# Single and Paired Substitutions in a Nanobody Against MATA-HMG

The target is MATA-HMG from Gigaspora margarita, in a sequence that may be one domain of the protein.

Target sequence: MDKMDIKMPNISEIQKLDVEELARGRNKSLNAFFLYRKEYTKRVIASGMKIKMTELSKTAANSWKNESKKVKKAYAEVSMRVDDLLQKRRQEKKHTRLSMIQIRKRFHKNQNSSII

Starting nanobody, numbered sequentially along the chain: QVQLVESGGGLVQAGGSLRLSCAASGSILDVLVMGWYRQAPGKQREVVATSYSEDRTSYADSVKGRFTISRDNDKNTVDLQMNNLKPEDTADYYCRALIRLGPFGDGRYWGQGTQVTVSS

Backbone model:
């Protein structure tokens, strides 16, 4: 248990977390704790330490409880920035899909006019 | 449990000003982020301004220099001062908040919206 003291990022490092990477492959932003646990897990894997997932989740939760309010707020801010990016991407996807539907409708309409 | 209530919307002439306010109430441990979003008829909802902390804010390019977001953590309120309003600012304005509910849980909330109409 004492061997699981993983060095976590400070405020400046948290603010520089890659929002694009955190959003990749997701429909919904992780909350502040889950972003913290994701970073915690990443650092445990990088350390080469073998640990069961249940033990990892428990140690990550305990580590989070001991973090300052400022650190917890920093992760919450990242969570909101990721969520805003995901919402923007969803709206852009809807826009592109609607444009392609209109192009297909115009093409289909022209084909039907030729046939008639 | 948590409610956001907007106020301050209305009809204003171009070049005029309005101040929107949003109050958070209910079972709140901490208000983490507050912001304003808007949606004009037939348009996508967009972020207008976000208060990440009292010292850190973000604005949409279209409102920079005209709008100012401010927050009162004692009252759990966020205001949007809108100056030099333009007809393209006409929209429903929504408050959004990220609120700590417990040691591991946060909630995201929307207000009901308040209409701003800017006439020529």
């Amino acid at each position: 248990m004492d061997k699981m003291d993983i060095k976590m990022p400070n405020i400046s490092e948290i603010q520089k977390l890659d929002v694009e990477e955190l959003a990749r492959g997701r429909n919904k932003s992780l909350n502040a704790f889950f972003l913290y646990r994701k970073e915690y897990t990443k650092r445990v894997i990088a350390s080469g330490m073998k640990i069961k997932m249940t033990e990892l989740s428990k140690t990550a939760a305990n580590s989070w409880k001991n973090e300052s309010k400022k650190v917890k707020k920093a992760y919450a801010e990242v969570s909101m920035r990721v969520d805003d990016l995901l919402q923007k991407r969803r709206q852009e996807k809807k826009h592109t899909r609607l444009s392609m539907i209109q192009i297909r409708k115009r093409f289909h309409k022209n084909q039907n006019s030729s046939i008639i | 449990q948590v409610q956001l209530v907007e106020s301050g919307g209305g009809l204003v002439q171009a070049g005029g000003s309005l101040r929107l306010s949003c109050a958070a109430s209910g079972s709140i441990l901490d208000v983490l982020v507050m912001g304003w979003y808007r949606q004009a008829p037939g348009k996508q909802r967009e972020v207008v301004a976000t208060s990440y902390s009292e010292d850190r804010t973000s604005y949409a390019d279209s409102v920079k220099g005209r709008f100012t977001i401010s927050r009162d953590n004692d009252k759990n309120t966020v205001d949007l001062q809108m100056n030099n309003l333009k007809p393209e600012d006409t929209a429903d304005y929504y408050c959004r908040a990220l609120i700590r509910l417990g040691p591991f849980g946060d909630g995201r909330y929307w207000g009901q919206g308040t209409q701003v109409t800017v006439s020529s």

All structures here are predicted, and all binding changes come from a computational model that scores those predicted interfaces; nothing is measured.

## R96Y

Problem: The first parent is the starting nanobody. Its Arg96, in CDR3, lies against the target's Met80 and forms a salt bridge with the target's Asp83. The substitution R96Y puts a neutral aromatic ring in place of the positive charge. Does the ring make up for the lost charge?

Solution: Predicted affinity decreases, and the parent stays as it is. The model cannot place Tyr96 reliably, so no new contact can be credited to it. The likely reason is charge: tyrosine has no positive group to pair with the target's Asp83.

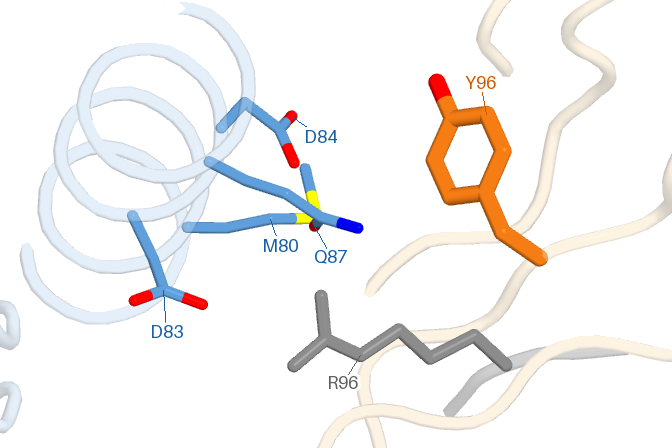
R96Y, with the old side chain in gray, the new one in orange and the target's residues, including Met80 and Asp83, in blue. Throughout, dashed lines are the polar contacts of just the one model drawn; the text counts only contacts that most of the models share.

## P103Q

Problem: Pro103, in CDR3, reaches the target through its backbone, which hydrogen-bonds to Trp64. The substitution P103Q brings in a longer, polar side chain. What happens when the side chain changes but the contact belongs to the backbone?

Solution: The substitution is predicted to be tolerated, with affinity about level, and the parent is kept. Gln103 holds the backbone hydrogen bond to the target's Trp64 and also rests on Lys65. Elsewhere the binder's Leu32 gains contact with the target's Lys73, while Arg108 loses its salt bridge with Asp83. A contact made by the backbone probably depends little on which side chain is attached.

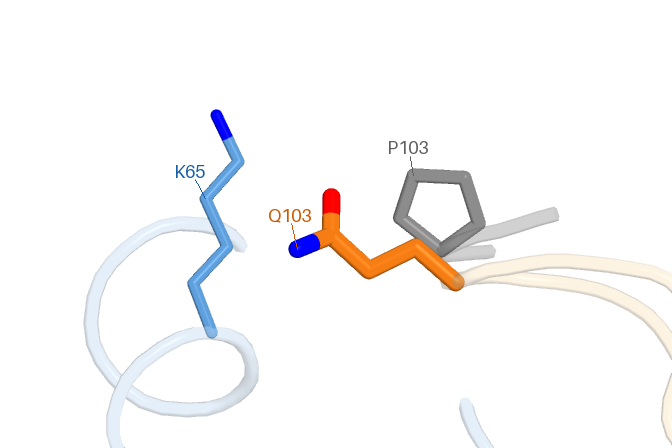
P103Q beside the target's Lys65.

## F104I, D106T

Problem: Two CDR3 substitutions arrive together. Phe104 sits among the target's Phe33, Ala61, Trp64 and Lys65, and its backbone hydrogen-bonds to Asn31. Asp106 only grazes the target's Asn31 and Ala32. F104I swaps an aromatic ring for a smaller branched chain, and D106T removes a negative charge. Can this end of the loop absorb both?

Solution: The modelled interface deteriorates sharply, and neither substitution is carried forward. Neither Ile104 nor Thr106 settles into a reliable position. Phe104 has far more contact to lose, so the missing ring is a reasonable suspect, but this variant cannot separate the two changes.

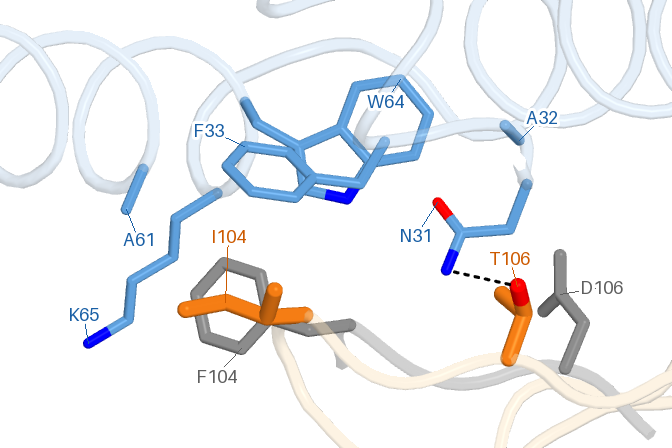
F104I and D106T near the target's Asn31, Phe33, Ala61, Trp64 and Lys65.

## D30S, G105F

Problem: Asp30, in CDR1, makes slight contact with the target's Lys73. Gly105, in CDR3, makes slight contact with Asn31. D30S removes a negative charge near a lysine, and G105F adds a large ring where there was no side chain at all. Does either matter at the rim of the interface?

Solution: Predicted affinity hardly moves, and the parent remains in place. Ser30 has no lasting contact, and Phe105 touches Asn31 as lightly as glycine did. Around them the contacts reshuffle: the backbones of the binder's Leu32 and Tyr52 now hydrogen-bond to the target's Lys73, while Leu32 leaves Ala76, Val33 leaves Glu77 and Tyr52 leaves Arg81. Residues with so little contact probably have little to lose, though paired changes could also offset each other.

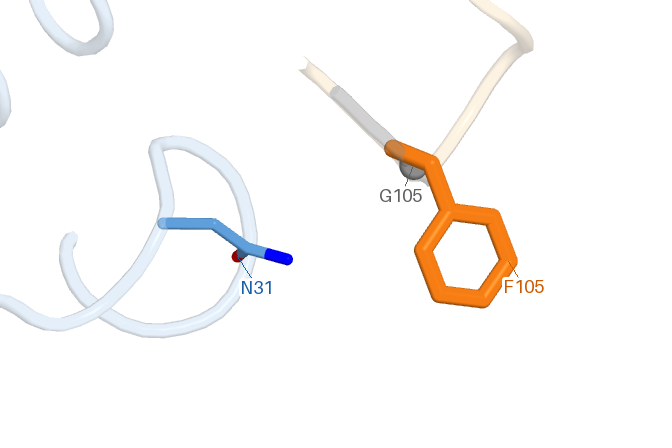
G105F beside the target's Asn31.

## R96E, R108K

Problem: Both binder arginines here, in CDR3, form salt bridges with the target's Asp83. Arg96 also lies on Met80, while Arg108 hydrogen-bonds to Ser79. R96E reverses the charge; R108K preserves it on a different side chain. How does the target's acidic patch respond?

Solution: Predicted affinity falls steeply, so the parent is unchanged. Neither Glu96 nor Lys108 can be placed with confidence. A glutamate facing the target's Asp83 sets negative against negative, which is a likely cause of trouble. The part played by R108K stays unknown, because it is never modelled alone.

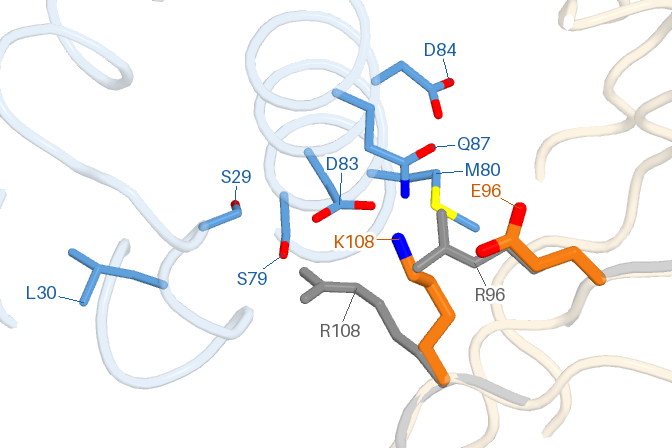
R96E and R108K, with the variant laid onto the earlier design's pose, near the target's Ser79, Met80 and Asp83.

## Y52S

Problem: Tyr52, in CDR2, lies against the target's Glu77 and Arg81. Y52S cuts this broad aromatic side chain down to a small polar one. How much does the interface depend on the ring?

Solution: Very little, by this prediction: affinity stays about the same, and the parent keeps its tyrosine. Ser52 forms a hydrogen bond to the target's Glu77. Nearby, Val33 gains Ala76 and Tyr37 gains Met80, while Leu98 loses Met80 and the binder's Arg100 comes close to the like-charged Lys72. The new polar contact may offset the lost surface.

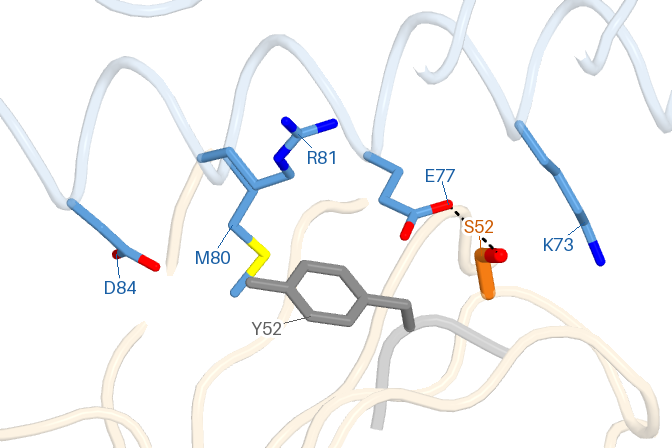
Y52S near the target's Glu77 and Arg81.

## D106E

Problem: Asp106, in CDR3, barely meets the target's Asn31 and Ala32. D106E keeps the negative charge and lengthens the side chain by one carbon. Can so small an extension matter?

Solution: Predicted affinity increases, and D106E is carried into the new parent. The side chain of Glu106 now hydrogen-bonds to the backbone of the target's Ala32 and lies against that residue. The binder's Arg108 loses its salt bridge with Asp83, yet the overall prediction still improves. The extra length probably helps the acid reach the target.

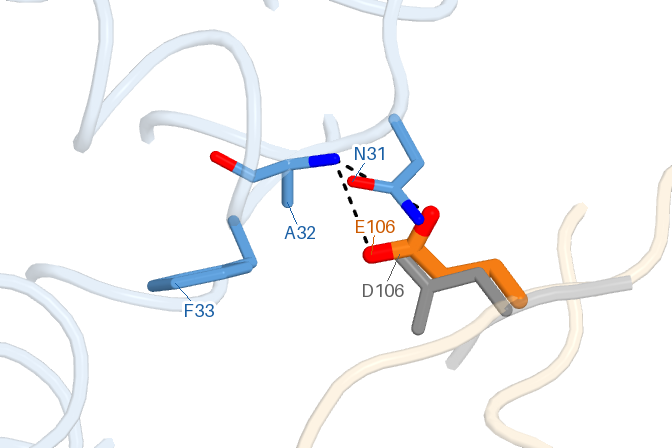
D106E near the target's Asn31, Ala32 and Phe33.

## L32F, Y52F

Problem: In the parent with Glu106, Leu32 of CDR1 lies on the target's Ala76, and Tyr52 of CDR2 lies on Glu77. L32F adds an aromatic ring; Y52F keeps the ring but drops its hydroxyl. What does a more aromatic, less polar pair do here?

Solution: The pair is predicted to be advantageous, and both substitutions join the parent. Phe32 covers the target's Lys73 as well as Ala76, and Phe52 stays on Glu77. The binder's Arg56 also gains contact with Gln15. On the other side of the ledger, Arg100 sits near the like-charged Lys72, and Glu106 no longer lies against Ala32. The larger surface at position 32 may contribute, but the gain belongs to the pair.

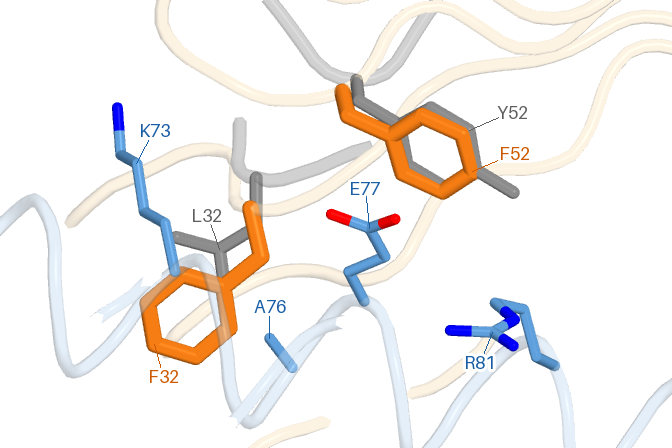
L32F and Y52F near the target's Lys73, Ala76, Glu77 and Arg81.

## F32Y, P103L

Problem: Phe32 now lies on the target's Lys73 and Ala76, and the backbone of Pro103 still hydrogen-bonds to Trp64. F32Y adds a hydroxyl to the ring, while P103L offers a flexible greasy side chain. Does either improve on what is there?

Solution: The prediction is essentially level, and the parent keeps Phe32 and Pro103. Tyr32 covers the same two target residues. Leu103 retains the backbone hydrogen bond and adds contact with Trp64 and Lys65, while Phe104 gives up Lys65 and Leu98 gains Met80. The ring's surface is preserved at position 32, which plausibly explains why the added hydroxyl changes little.

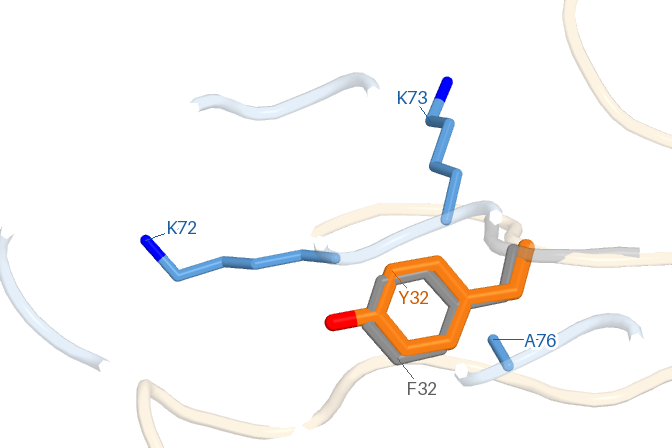
F32Y near the target's Lys73 and Ala76.

## R56F, R100F

Problem: Arg56, in CDR2, lies on the target's Gln15 and forms a salt bridge with Glu77. Arg100, in CDR3, sits close to Lys72, positive beside positive. R56F and R100F replace both charges with aromatic rings. One arginine has a partner and the other a likely repulsion, so what is the net effect?

Solution: The modelled interface deteriorates badly, and the parent stands. Phe56 moves onto the target's Arg81 and Phe100 onto Lys69. Asp30 gains a salt bridge with Lys69, but Gln44 and the backbone of Arg45 both lose Gln91. Losing the charge pair between Arg56 and the target's Glu77 is a likely part of the cost, although the two substitutions are not separated.

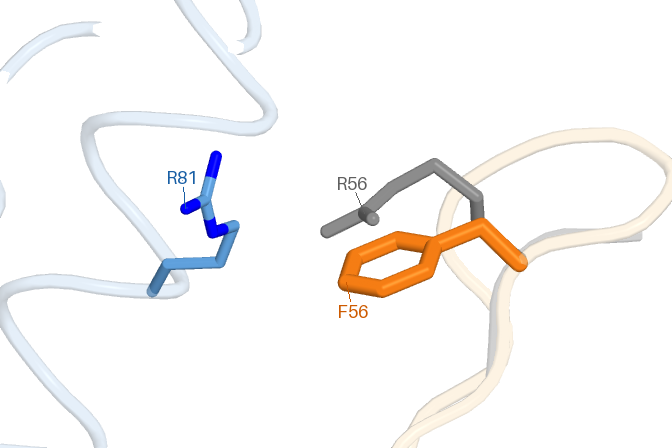
R56F near the target's Arg81, with the old binder laid onto the new pose.

## R100Q, G105S

Problem: Arg100 again faces the like-charged Lys72 of the target, and Gly105 has no lasting contact. R100Q removes the charge but keeps a polar side chain, while G105S adds a small hydroxyl group. Is anything gained when neither residue holds a favorable contact?

Solution: Predicted affinity rises, and both substitutions enter the parent. Gln100 makes no lasting contact, and Ser105 only brushes the target's Asn31. Elsewhere, the binder's Arg45 gains a hydrogen bond to Gln87. Relief of the repulsion between Arg100 and Lys72 is a fair inference, but the pair shares the credit.

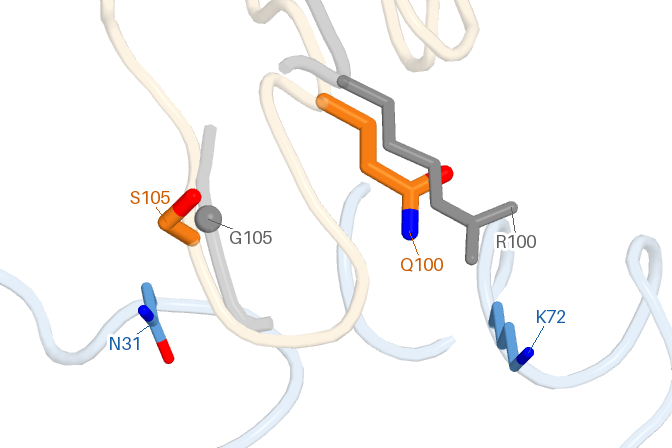
R100Q and G105S near the target's Asn31 and Lys72.

## F32L, L98D

Problem: Phe32 covers the target's Lys73 and Ala76, and Leu98 of CDR3 also lies on Ala76. F32L restores the smaller starting residue, while L98D places a negative charge in a greasy spot. Can the site accept both?

Solution: This variant is predicted to be strongly damaging, and the parent is retained. Leu32 keeps Ala76 but loses Lys73, and Asp98 only skims Ala76 and Met80. Glu106 gains a hydrogen bond to the backbone of the target's Phe33, yet Phe104 loses its backbone hydrogen bond to Asn31 and Arg45 loses Gln87. A charged aspartate suits the nonpolar Ala76 and Met80 poorly, which probably contributes, though F32L may add to the loss.

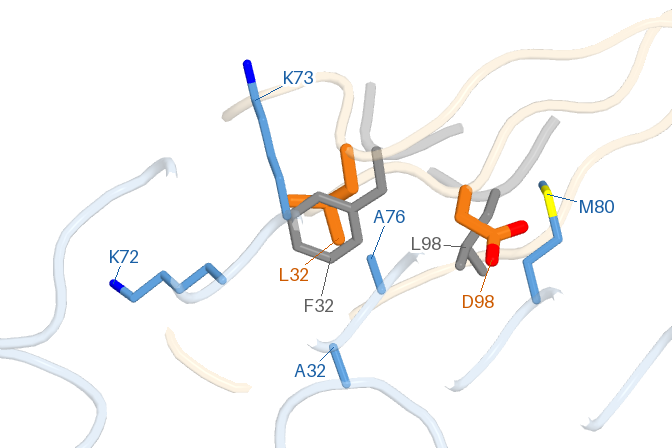
F32L and L98D near the target's Lys73, Ala76 and Met80.

## D30E, F52Y

Problem: Asp30 lightly touches the target's Lys69 and Lys73, and Phe52 lies on Glu77 and Arg81. D30E extends the acid toward two lysines, and F52Y returns the hydroxyl to the ring. Do stronger charge contacts at the edge pay off?

Solution: Predicted affinity decreases, and the parent does not change. This happens even though Glu30 forms salt bridges with both target lysines and Tyr52 keeps both of its neighbors. Arg45 loses its hydrogen bond to the target's Gln87, but the contacts as a whole do not explain the drop.

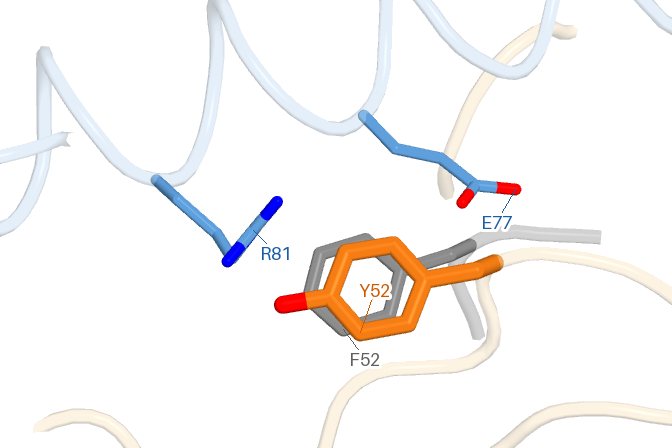
F52Y near the target's Glu77 and Arg81.

## L98Y, F104I

Problem: Leu98 touches the target's Ala76, while Phe104 lies among Phe33, Ala61, Trp64 and Lys65, with a backbone hydrogen bond to Asn31. L98Y enlarges one side chain and F104I shrinks the other. Can new contact at 98 repay a loss at 104?

Solution: Not in this prediction: the modelled interface worsens, and the parent holds. Tyr98 reaches the target's Asn31, Ala32, Ala76 and Met80, and its side chain hydrogen-bonds to the backbone of Ala32. Ile104, however, keeps only Trp64 and Lys65. The lost aromatic surface at 104 may outweigh the gains at 98, but the pair leaves that unproven.

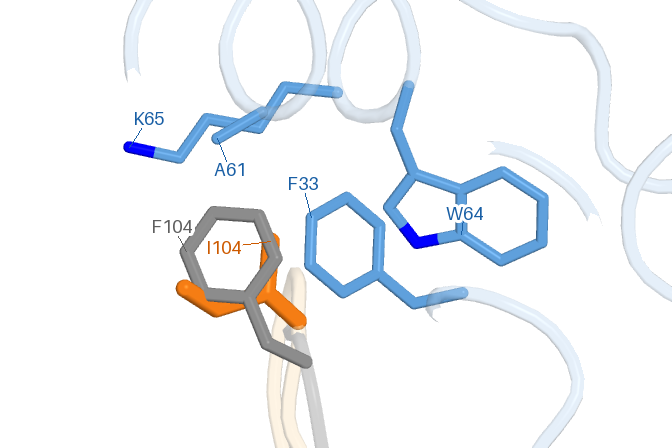
F104I near the target's Phe33, Ala61, Trp64 and Lys65.

## V33P

Problem: Val33, in CDR1, lies on the target's Met80. V33P keeps the residue nonpolar but makes it a proline, whose side chain closes back onto the backbone. Is greasy character enough?

Solution: The substitution is predicted to be damaging, and Val33 stays. Pro33 touches both Ala76 and Met80, and the binder's Tyr37 and Thr50 also gain Met80. Arg45 loses Gln87. With more nonpolar contact than before, the contact picture does not account for the fall; proline's rigidity may disturb the loop, but that is only a possibility.

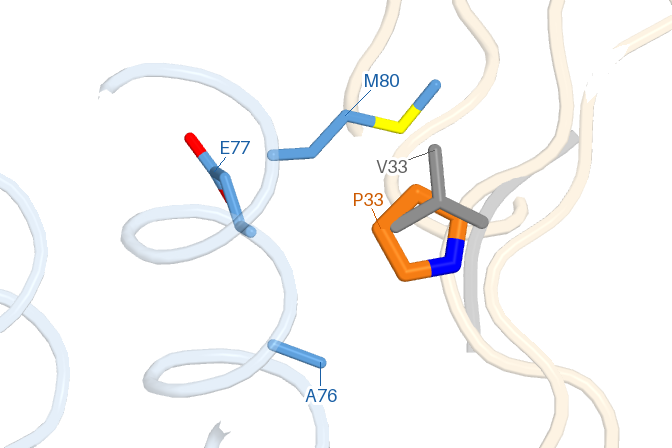
V33P near the target's Ala76, Glu77 and Met80.

## E106D

Problem: Glu106 lies on the target's Asn31, and its side chain hydrogen-bonds to the backbone of Ala32. E106D shortens the acid again, in a parent whose surroundings have since changed. Does the extra carbon matter now?

Solution: Predicted affinity is nearly unchanged, and the parent keeps Glu106. Asp106 makes the same two contacts, while Arg45 loses its hydrogen bond to the target's Gln87. In this setting the shorter acid evidently reaches too, which likely explains the small effect.

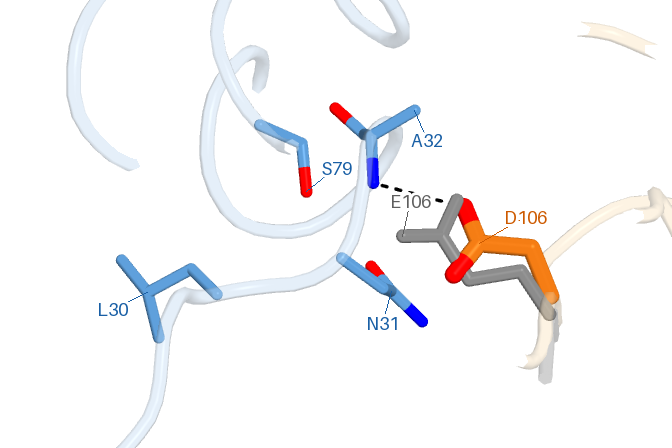
E106D near the target's Asn31 and Ala32.

## D30S, F104L

Problem: Asp30 grazes the target's Lys69 and Lys73, and Phe104 holds its place among Phe33, Ala61, Trp64 and Lys65. D30S removes the acid, while F104L trades the ring for a flexible nonpolar chain. Does position 104 insist on an aromatic residue?

Solution: Apparently not in this pairing, which is predicted to be tolerated at about equal affinity; the parent is kept. Leu104 stays on the target's Phe33, Ala61 and Lys65, but gives up Trp64 and the backbone hydrogen bond to Asn31. Ser30 touches the lysines as lightly as before, and Pro103 gains Lys65. Leucine probably preserves enough nonpolar surface.

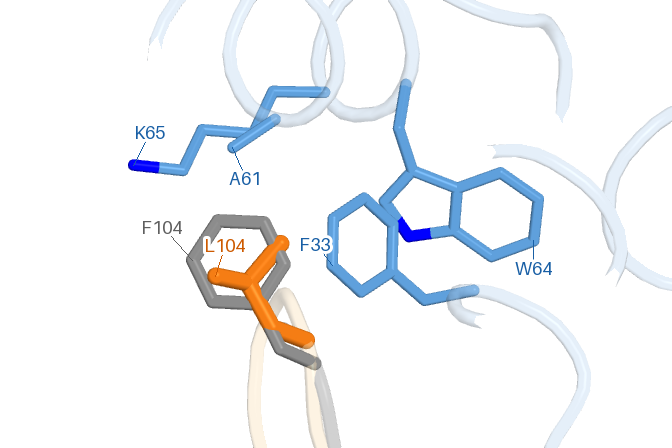
F104L near the target's Phe33, Ala61, Trp64 and Lys65.

## D30E, E106D

Problem: Asp30 makes light contact with the target's Lys69 and Lys73, and Glu106 holds Asn31 and the backbone of Ala32. D30E lengthens one acid as E106D shortens the other. Does moving reach from CDR3 to CDR1 help?

Solution: The balance is flat: predicted affinity is about the same, and neither substitution is carried forward. Glu30 forms salt bridges with both target lysines, and Asp106 keeps the contacts of Glu106. Charge pairs at an exposed edge may add little because water competes for them.

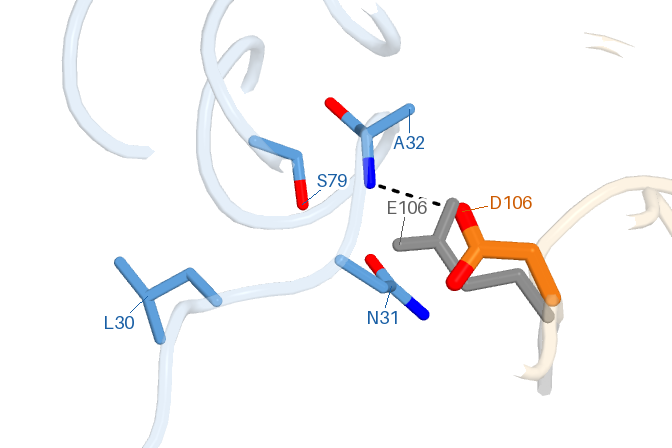
E106D near the target's Asn31 and Ala32.

## F52Q, A97F

Problem: Phe52 lies on the target's Glu77 and Arg81, and Ala97 of CDR3 just touches Met80. F52Q makes position 52 polar, while A97F puts a large ring where a methyl group sits. Can both fit?

Solution: Predicted affinity falls heavily, and the parent survives intact. Gln52 contacts the target's Lys73 and Glu77, and its side chain hydrogen-bonds to the backbone of Ala74. Phe97 finds no lasting contact. Meanwhile Arg56 loses both Gln15 and its salt bridge with Glu77, a likely part of the cost. Which substitution causes this is unclear.

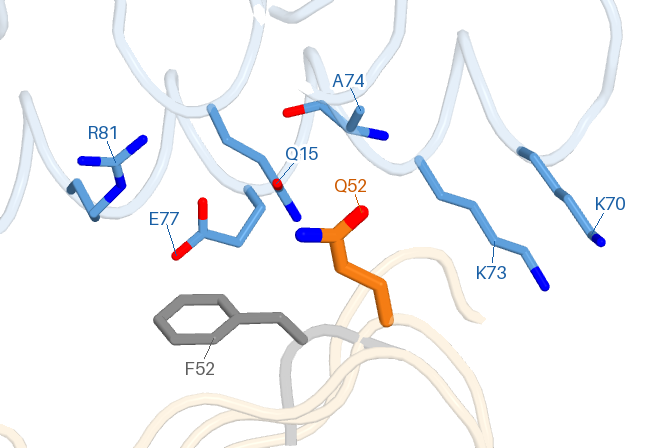
F52Q near the target's Lys73, Ala74, Glu77 and Arg81.

## The Resulting Design

The best design is therefore the parent carrying D106E, L32F, Y52F, R100Q and G105S. Its predicted affinity is far higher than that of the starting nanobody.

Final nanobody: QVQLVESGGGLVQAGGSLRLSCAASGSILDVFVMGWYRQAPGKQREVVATSFSEDRTSYADSVKGRFTISRDNDKNTVDLQMNNLKPEDTADYYCRALIQLGPFSEGRYWGQGTQVTVSS

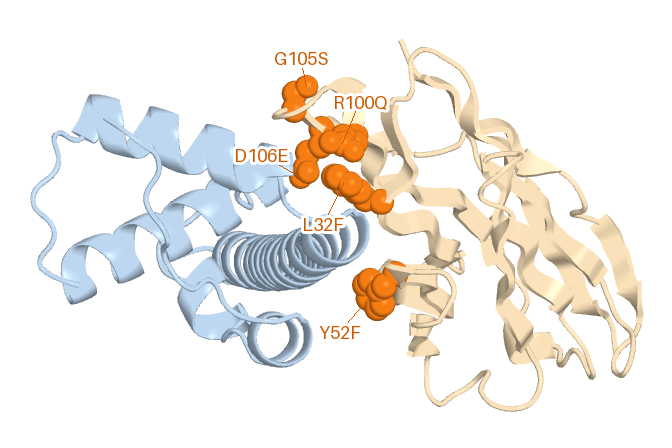
The whole final complex, with the target in pale blue, the binder in pale orange and the side chains that differ from the start as orange spheres.

## What This Target Wants from a Binder

The predictions favor a positive charge at position 96, facing the target's Asp83: the neutral replacement is damaging alone, and the acidic one is damaging in a pair. Arg108 contacts the same aspartate, but its own importance is not isolated. Arg56, opposite Glu77, also looks worth keeping, again on paired evidence.

Against Ala76 and its neighbors, the predictions favor nonpolar surface. Phe or Tyr serves at 32, and Leu98 is best left alone, since both of its paired replacements lose ground. Val33 is preferable to proline. Position 52 is more forgiving: serine is tolerated in the starting design, and Phe arrives with a gain, but the later paired changes to Tyr and Gln both fare worse.

Position 104 needs a nonpolar side chain that fills the space near Phe33 and Ala61. Phe fits, Leu is tolerated in a pair, and Ile appears in two losing pairs. Position 103 works through its backbone and accepts several side chains. At 106 an acid is favored; Glu beats Asp in the starting design, but the two are about equal later.

What to avoid is an acid facing Asp83, a charge against Ala76 and, more tentatively, an arginine beside Lys72. Added salt bridges from position 30 bring no predicted gain, a reminder that more contacts do not always mean a better predicted binder.